# Side-chain replacements in a minibinder against a HAD family hydrolase

The target was a HAD family hydrolase from Bacillaceae, possibly one domain of it: MKWKGIAFDLDNTLFSHEKAFKQAIEECYLTYLGKHVLKKEHVPYQQFFPVFKQNSDSFWGKFEKKEVSGDEYRRLRFNESMKFLKLPYGDELADEFHAYYYNIIDEYSEPFTGLHELLSYIDKKGIPMAIITNGTTDTQYKKVEKIGANKWIPSGNIIVSEEVGYSKPAREIFRIAEKRLGLAAEEMLFIGDSWDHDVKGAIQAGWEVIYLNSREEVSCKDVHPYAEVKTMEECKREIMNMF

The starting binder had 94 residues: SGDLMTDEEIESMYELLDSNFENEVVREFAKKQFEKLLERQKKDPKPSNDEVIAIMAIFKLMDKDVDDPEELEEIYEEAVEEAEESFRRGRGRD

Computed backbone of the complex, before any changes:
């Protein structure tokens, strides 16, 4: 095999964060809000989630640009969603909603089909592995444990942007992975789902990348990944064919 | 499975469209878009962002008072594009 080390993105690469998010928010809405706040309101979850999802995505940019804190971001997405739907809102309620969310979100983190077989296969070939993830230290380590990837990828090889102070696509976070594995950039293969953060980030750092396009997005095609796959099962087949 | 809207959810959406869309032309257009969503889901029941995007776009029609179907098509297409762009940008939502 040409590459001597493999690193992975976490969210929407090893498990569907989109699916986990939708399922966890559903429990927050129907169980927490439904039992304690909404009582007689007739706004089904299927109307709530699109609004909440849109606000989550729209305000995320402000958080990434550090225009708001994480707490401010979460309050914005909650309060604006409740206002739009003419439901009760407020910062205290937003904080309680998100405290409930954080207690349950990792329970919905299910590994993509074929992930464990792939990680076991790579490990048996003696190829060291890492995870490079944009997120918070608390949430990202819990997700790795819940999906069972920690069986093959030691905690010292889990690189979280909040902990190390650099986010994908910054070159520095890829250099940290190189140091932890003791490998050069040209020896590394990355697997990720984000065109801008994972594909372009890895290529700009001198790595090869497999683009996991599970959401079938149209990309700009301004760079060329080694391969594009739609599922973890396809990713597994691509990697196994390298041996 | 959890991939298709239930009969109760579908009924609730029609109730919202009937009660919250005052302009008849806009209301009928929104119903047509919702029905197209339901047909797409029957043909391809795999999980997708299509439902969320369509409902987001339908909700942007709620405050419109427009009688021209071609203008409604343009407004709806813009709302869909906005929702799709929002999906591409929103990757780290904890």
């Amino acid at each position: 095999m040409k590459w001597k080390g493999i690193a992975f993105d976490l969210d929407n690469t090893l498990f569907s964060h989109e699916k986990a998010f939708k399922q966890a928010i559903e429990e927050c809405y129907l169980t927490y809000l439904g039992k304690h706040v909404l009582k007689k309101e007739h706004v089904p979850y299927q109307q709530f989630f699109p609004v909440f999802k849109q606000n989550s995505d729209s305000f995320w940019g402000k958080f990434e640009k550090k225009e708001v804190s994480g707490d401010e971001y979460r309050r914005l997405r909650f309060n604006e969603s409740m206002k739009f739907l003419k439901l009760p809102y407020g910062d205290e309620l937003a904080d309680e909603f998100h405290a409930y969310y954080y207690n349950i979100i990792d329970e919905y983190s299910e590994p993509f089909t074929g992930l464990h077989e792939l990680l076991s296969y790579i490990d048996k070939k003696g190829i060291p592995m890492a995870i490079i993830t944009n997120g918070t230290t608390d949430t990202q380590y819990k997700k790795v444990e819940k999906i069972g990837a920690n069986k093959w990828i030691p905690s010292g090889n889990i690189i979280v942007s909040e902990e190390v102070g650099y986010s994908k696509p910054a070159r520095e976070i890829f250099r940290i992975a190189e140091k932890r594995l003791g490998l050069a950039a040209e020896e590394m293969l990355f697997i990720g789902d984000s065109w801008d953060h994972d594909v372009k980030g890895a290529i700009q750092a001198g790595w090869e990348v497999i683009y996991l396009n599970s959401r079938e997005e149209v990309s700009c095609k301004d760079v060329h990944p080694y391969a594009e796959v739609k599922t973890m099962e396809e990713c597994k087949r691509e990697i196994m064919n390298m041996f | 499975s959890g991939d298709l809207m239930t009969d109760e959810e579908i009924e609730s959406m029609y109730e919202l469209l009937d009660s919250n869309f005052e302009n008849e032309v806009v209301r009928e257009f929104a119903k047509k878009q919702f029905e197209k969503l339901l047909e797409r889901q029957k043909k391809d029941p795999k999980p997708s962002n299509d439902e969320v995007i369509a409902i987001m776009a339908i909700f942007k029609l709620m405050d419109k008072d427009v009688d021209d179907p071609e203008e409604l098509e343009e407004i709806y297409e813009e709302a869909v594009e906005e929702a799709e762009e929002s999906f591409r940008r929103g990757r780290g939502r904890d």

The target site was mostly helical. It combined nonpolar residues (P50, V51, W60, F84), amides (Q46, Q47, Q54) and charges of both signs (K53, D57, D193, R215). The starting binder met it with helices 1 and 3 and a charged C-terminal tail. All structures and effects on binding described here were computed predictions, not measurements. Each candidate was made by replacing binder residues in the current lead, initially the starting design.

1. Q41A, I58A and Y76F together ranked worse than the start. None of the original residues had a steady hold on the target, and the candidate could not be placed reliably, so contacts did not explain the result.

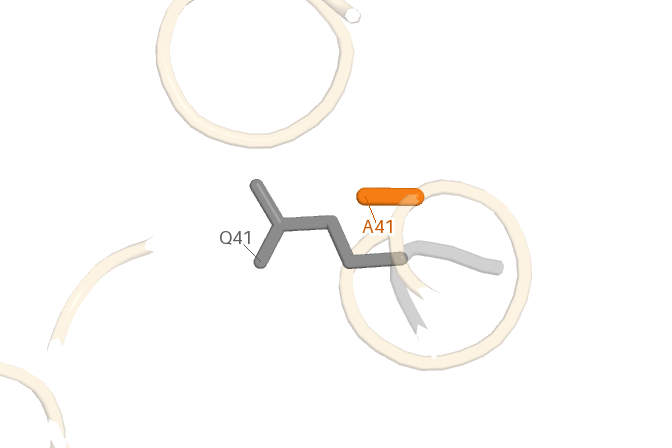
Q41A overlaid on the earlier pose, with the old side chain gray and the new one orange; target residues, blue in close-ups, are too distant to appear. Only one of the repeated predictions is pictured each time, with dashes for its possible hydrogen bonds; a bond that most other predictions lack is treated as absent in the text.

2. Y14F, K64E and F87M were computed to be unfavorable. Of the old residues, only F87 reached the target, grazing R215. The candidate's binding mode was uncertain, which left the cause open.

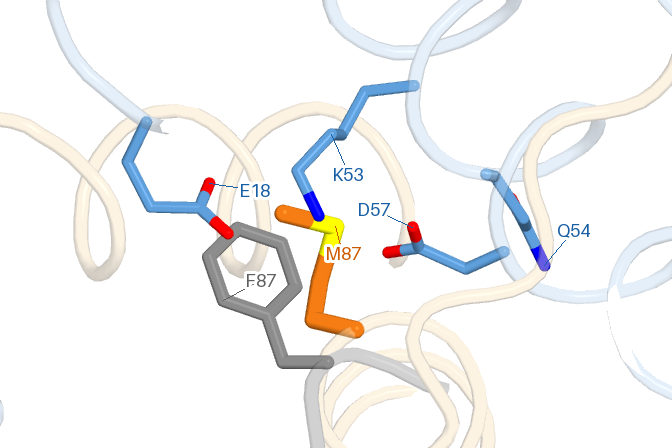
F87M overlaid on the earlier pose, with target E18, K53, Q54 and D57.

3. With L16Y, R88N and G90K, the candidate ranked far worse. The original residues had only brushed the target: L16 at Q47, R88 at E217, and G90 at E18 and K53. No dependable pose emerged. Losing glycine may have restricted the tail's shape, but that replacement was not tested alone.

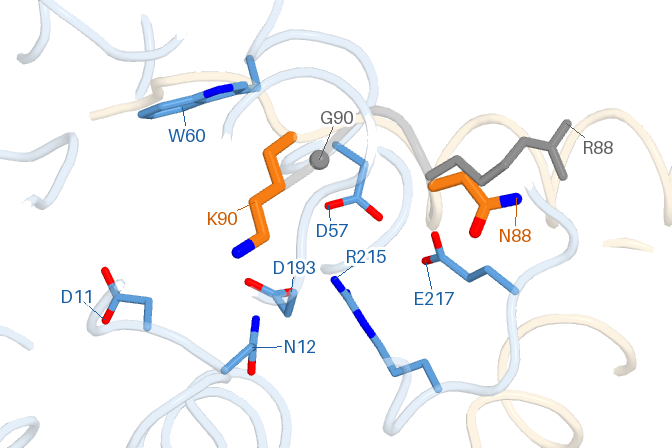
G90K and R88N overlaid on the earlier pose, with target residues including D57, R215 and E217.

4. E51L and E82D ranked better, and this candidate became the current lead. Position 51 skimmed target Q46 before and after, while position 82 had no regular partner. The gains lay elsewhere: binder N20 and R91 hydrogen-bonded to target K86 and S194, respectively, and binder R93 rested against target Y73. The benefit was therefore probably indirect.

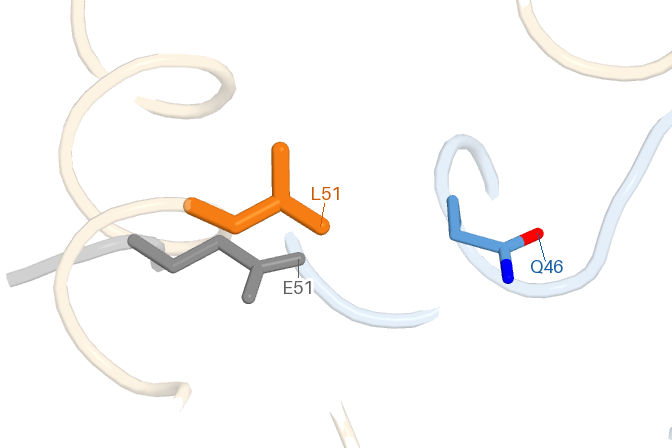
E51L beside target Q46.

5. M5E, E9S and L16H were computed to be strongly unfavorable. In the lead, M5 lay against target Q46, E9 hydrogen-bonded to it and touched target P44, and L16 met target Q47. The candidate had no convincing placement, perhaps because shorter or more polar side chains covered this patch poorly.

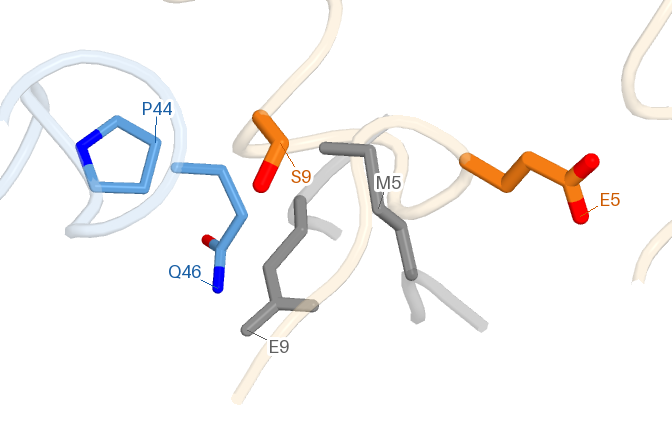
E9S and M5E with target P44 and Q46.

6. The candidate carrying L16S, R89H and R91N ranked far worse. Binder R91 had formed a salt bridge with target D193 and a hydrogen bond with S194, whereas binder R89 scarcely reached target E217. The new pose was unresolved. Asparagine lacks arginine's charge and reach, a plausible cost alongside the loss of leucine.

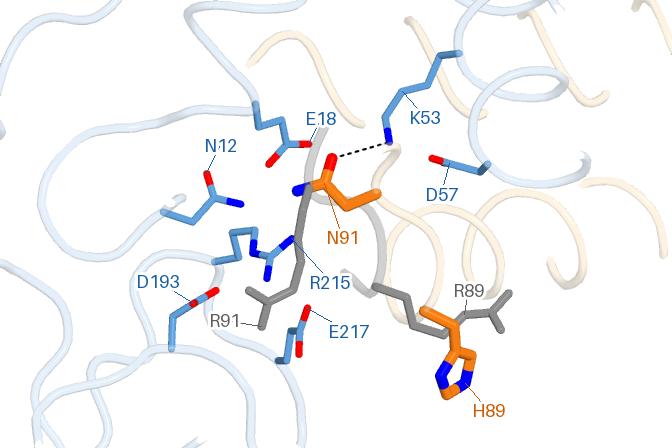
R91N and R89H with target residues including D193, R215 and E217.

7. T6S with P47M ranked far worse. Neither original loop residue engaged the target consistently, and the new complex was too uncertain to read. Contacts offered no explanation.

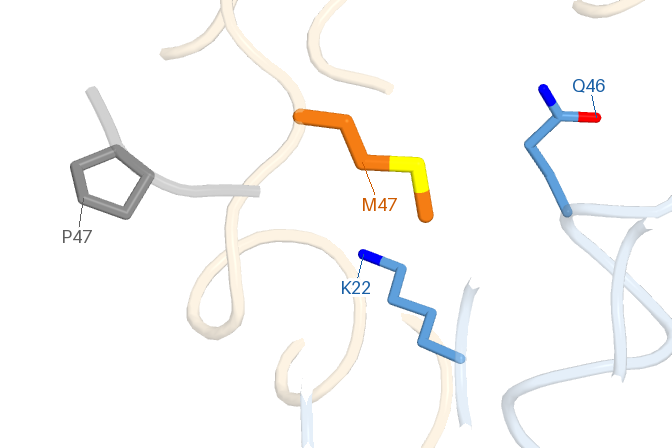
P47M overlaid on the earlier pose, with target K22 and Q46.

8. E9F, F87M and R91A were computed to be unfavorable. F9 lay against target Q46 without the former hydrogen bond. M87 kept target K53 but traded E18 for a backbone hydrogen bond to R215, and A91 touched target D57 in place of D193 and S194. Binder R88 and D94 gained salt bridges to target E217 and R74, apparently too little to offset the losses.

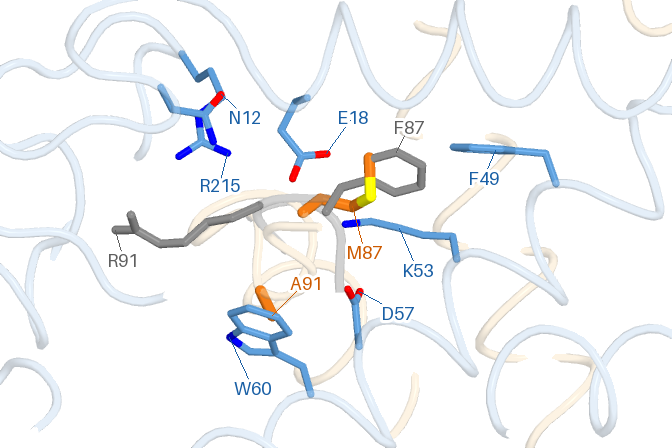
R91A and F87M with target residues including E18, K53, D57 and R215.

9. L51Y, I55V and D94I ranked about level with the current lead and were not kept. Y51 added a hydrogen bond to the backbone of target Q46, and V55 preserved contact with target P50. Binder D94 had made polar links to target H17, Y101, Y102 and K143, whereas I94 settled against the target aromatics W60, F63 and Y73. Nonpolar packing may have compensated for the lost polar network.

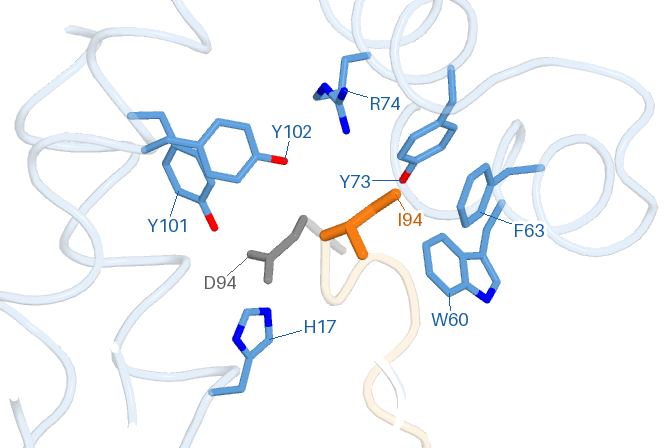
D94I with target residues including H17, W60, F63, Y73 and Y101.

10. Combining M5S, E9N and L16N was computed to be strongly unfavorable. Small polar residues replaced the side chains that had covered target P44, Q46 and Q47, and no reliable pose remained. As in candidate 5, reduced packing was a possible cause.

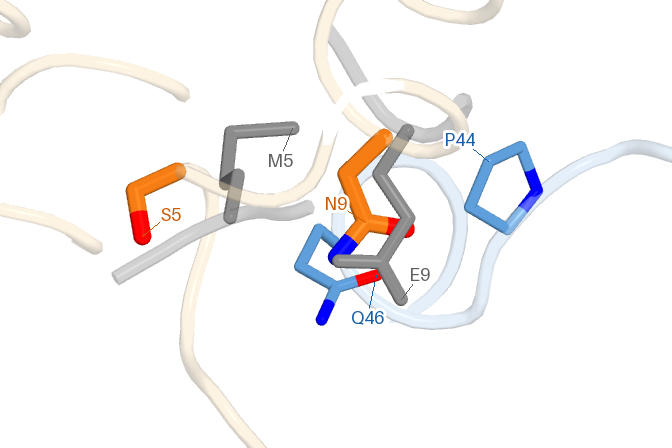
E9N and M5S overlaid on the earlier pose, with target P44 and Q46.

11. E9Q, L16E and G90N ranked far worse. Binder G90 had sat at the edge of contact with target E18, K53, D57 and R215, and the candidate's own contacts could not be trusted. A side chain there may have crowded the tail, or a charge at position 16 may have disturbed packing against target Q47.

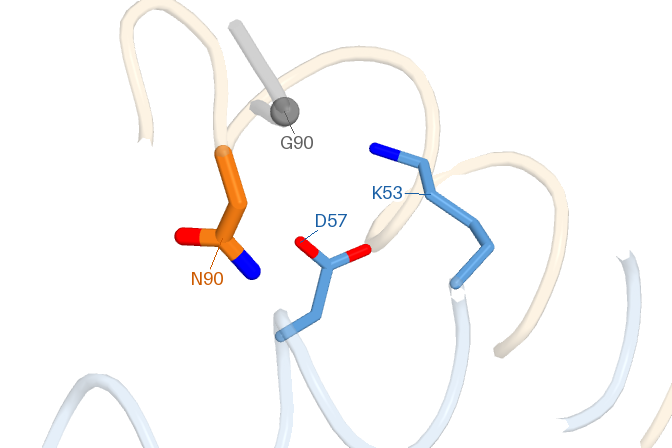
G90N overlaid on the earlier pose, with target K53 and D57.

12. S48T and I58A were computed to be strongly unfavorable. Position 48 lost a faint contact with target K22, and position 58 had no steady partner in either form. Elsewhere, binder E9, N20 and V52 lost their links to target P44, K86 and F49, respectively, suggesting an indirect effect on how the helices sat.

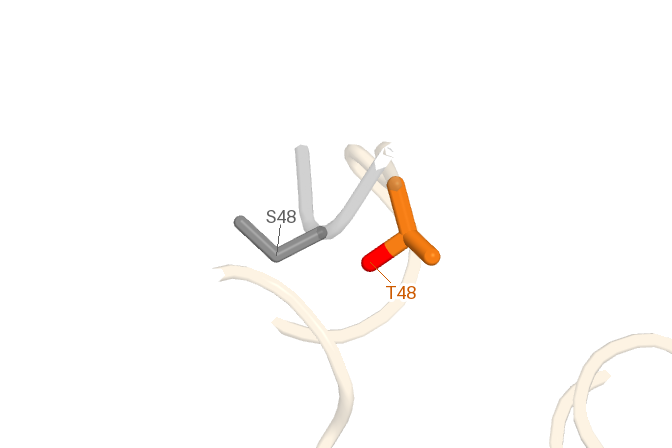
S48T with the old binder overlaid on the new pose and no target residue close enough to draw.

13. The replacements E9K, L16M and F87Y ranked worse. K9 kept target P44 but lost the hydrogen bond to Q46. M16 moved from target Q47 to F84 and L85, and Y87 from target E18 and K53 to K22 and F49. Binder S12 and N20 also lost hydrogen bonds, which the new contacts seemingly did not repay.

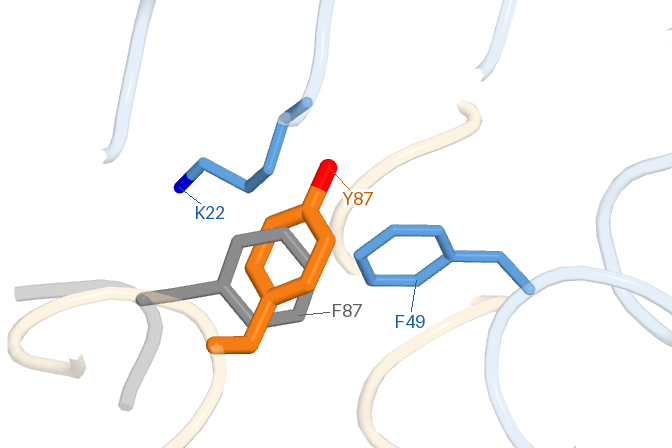
F87Y with target K22 and F49, the old binder overlaid on the new pose.

14. S12T, R91F and R93E ranked far worse. Binder S12 had hydrogen-bonded to target H42 and Q47, while R91 and R93 had paired with target D193 and D57. The candidate found no clear pose. Removing both positive charges, and putting an acid where target D57 had met a base, probably contributed.

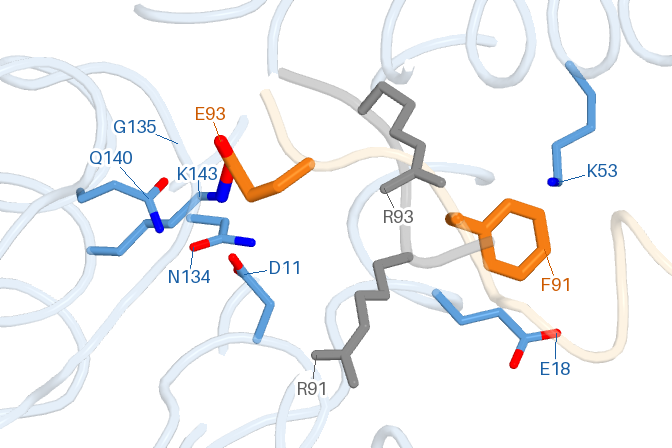
R93E and R91F with target residues including E18, K53, Q140 and K143.

15. E9L plus F87W was computed to be strongly unfavorable. The modelled arrangement was unreliable, but leucine could not reproduce glutamate's side-chain hydrogen bonding to target Q46. Tryptophan may also have been too bulky where F87 had met target E18 and K53.

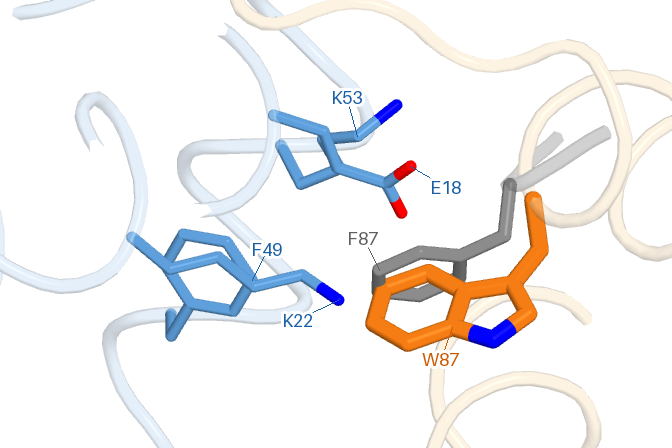
F87W with target E18, K22, F49 and K53.

16. P47M, I58A and Y76F ranked far better, making this the current lead. None of the old residues had steady target contacts, and of the new ones only A58 gained one, with target Q54. The pose shifted: binder L16, S19 and N20 came to lie against target L85, K86 and F84, while binder E9 and S12 left target P44. All three replacements had appeared in candidates that ranked worse, so the gain seemed to depend on the combination and its new pose.

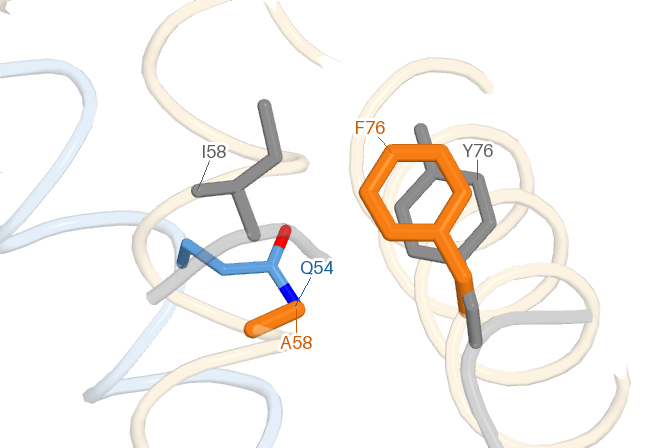
I58A and Y76F with target Q54, the old binder overlaid on the new pose.

17. A54M, A58N and L61Q were computed to be roughly neutral and were not carried forward. M54 extended its contacts from target Q54 to P50 and K53, and N58 added hydrogen bonds to target Q54 and S58. Q61 hydrogen-bonded to target E80 but lost N55, and binder S86 lost a hydrogen bond to target K53. The new bonds may only have balanced these losses and the cost of removing polar groups from water.

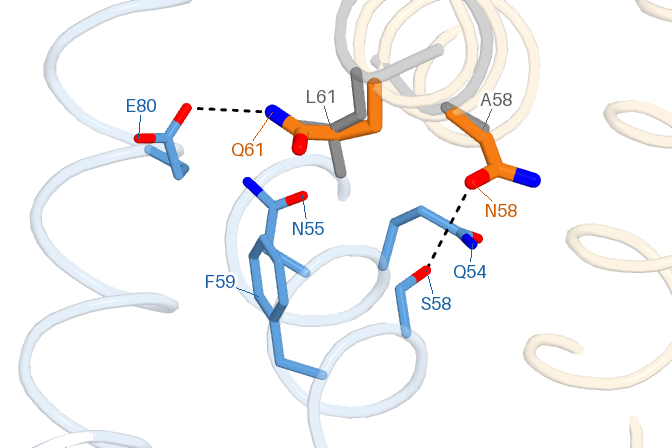
L61Q and A58N with target Q54, N55, S58, F59 and E80.

The best design was candidate 16, which carried P47M, E51L, I58A, Y76F and E82D and ranked far better than the start, with a confidently predicted interface: SGDLMTDEEIESMYELLDSNFENEVVREFAKKQFEKLLERQKKDPKMSNDLVIAIMAAFKLMDKDVDDPEELEEIFEEAVEDAEESFRRGRGRD

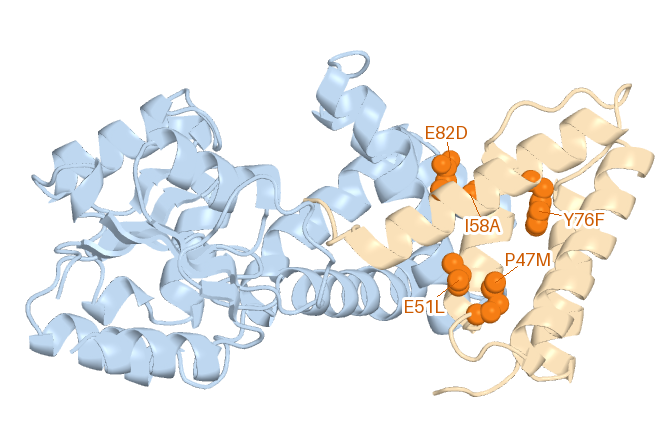
The final complex, with the target pale blue, the binder pale orange and side chains that differ from the start as orange spheres.

The predictions favored a binder that engaged this target in three places. On helix 3, binder I53, A54, A57, A58 and L61 presented an aliphatic face to target Q47, P50, V51, Q54 and F59. Alanine sufficed opposite target Q54, and a set of larger or more polar side chains on this face brought no net gain.

On helix 1, binder S12 and N20 supplied small hydrogen-bonding groups for target Q47 and the F84 backbone, with nonpolar binder L16 against target L85. Every candidate that replaced binder L16, E9 or the helix 4 residue F87 ranked worse, although none of these changes was made alone.

In the tail, the predictions favored arginines at 91 and 93, paired with target D193 and D57, and glycine at 90, whose backbone bonded to target R215. Binder D94 linked to target H17, Y101 and K143, though isoleucine was tolerated in one combination. The changes to avoid, by these predictions, were those that stripped the tail of its arginines or made position 16 polar. Positions with little direct contact were worth varying in combination, since all five retained replacements arose there.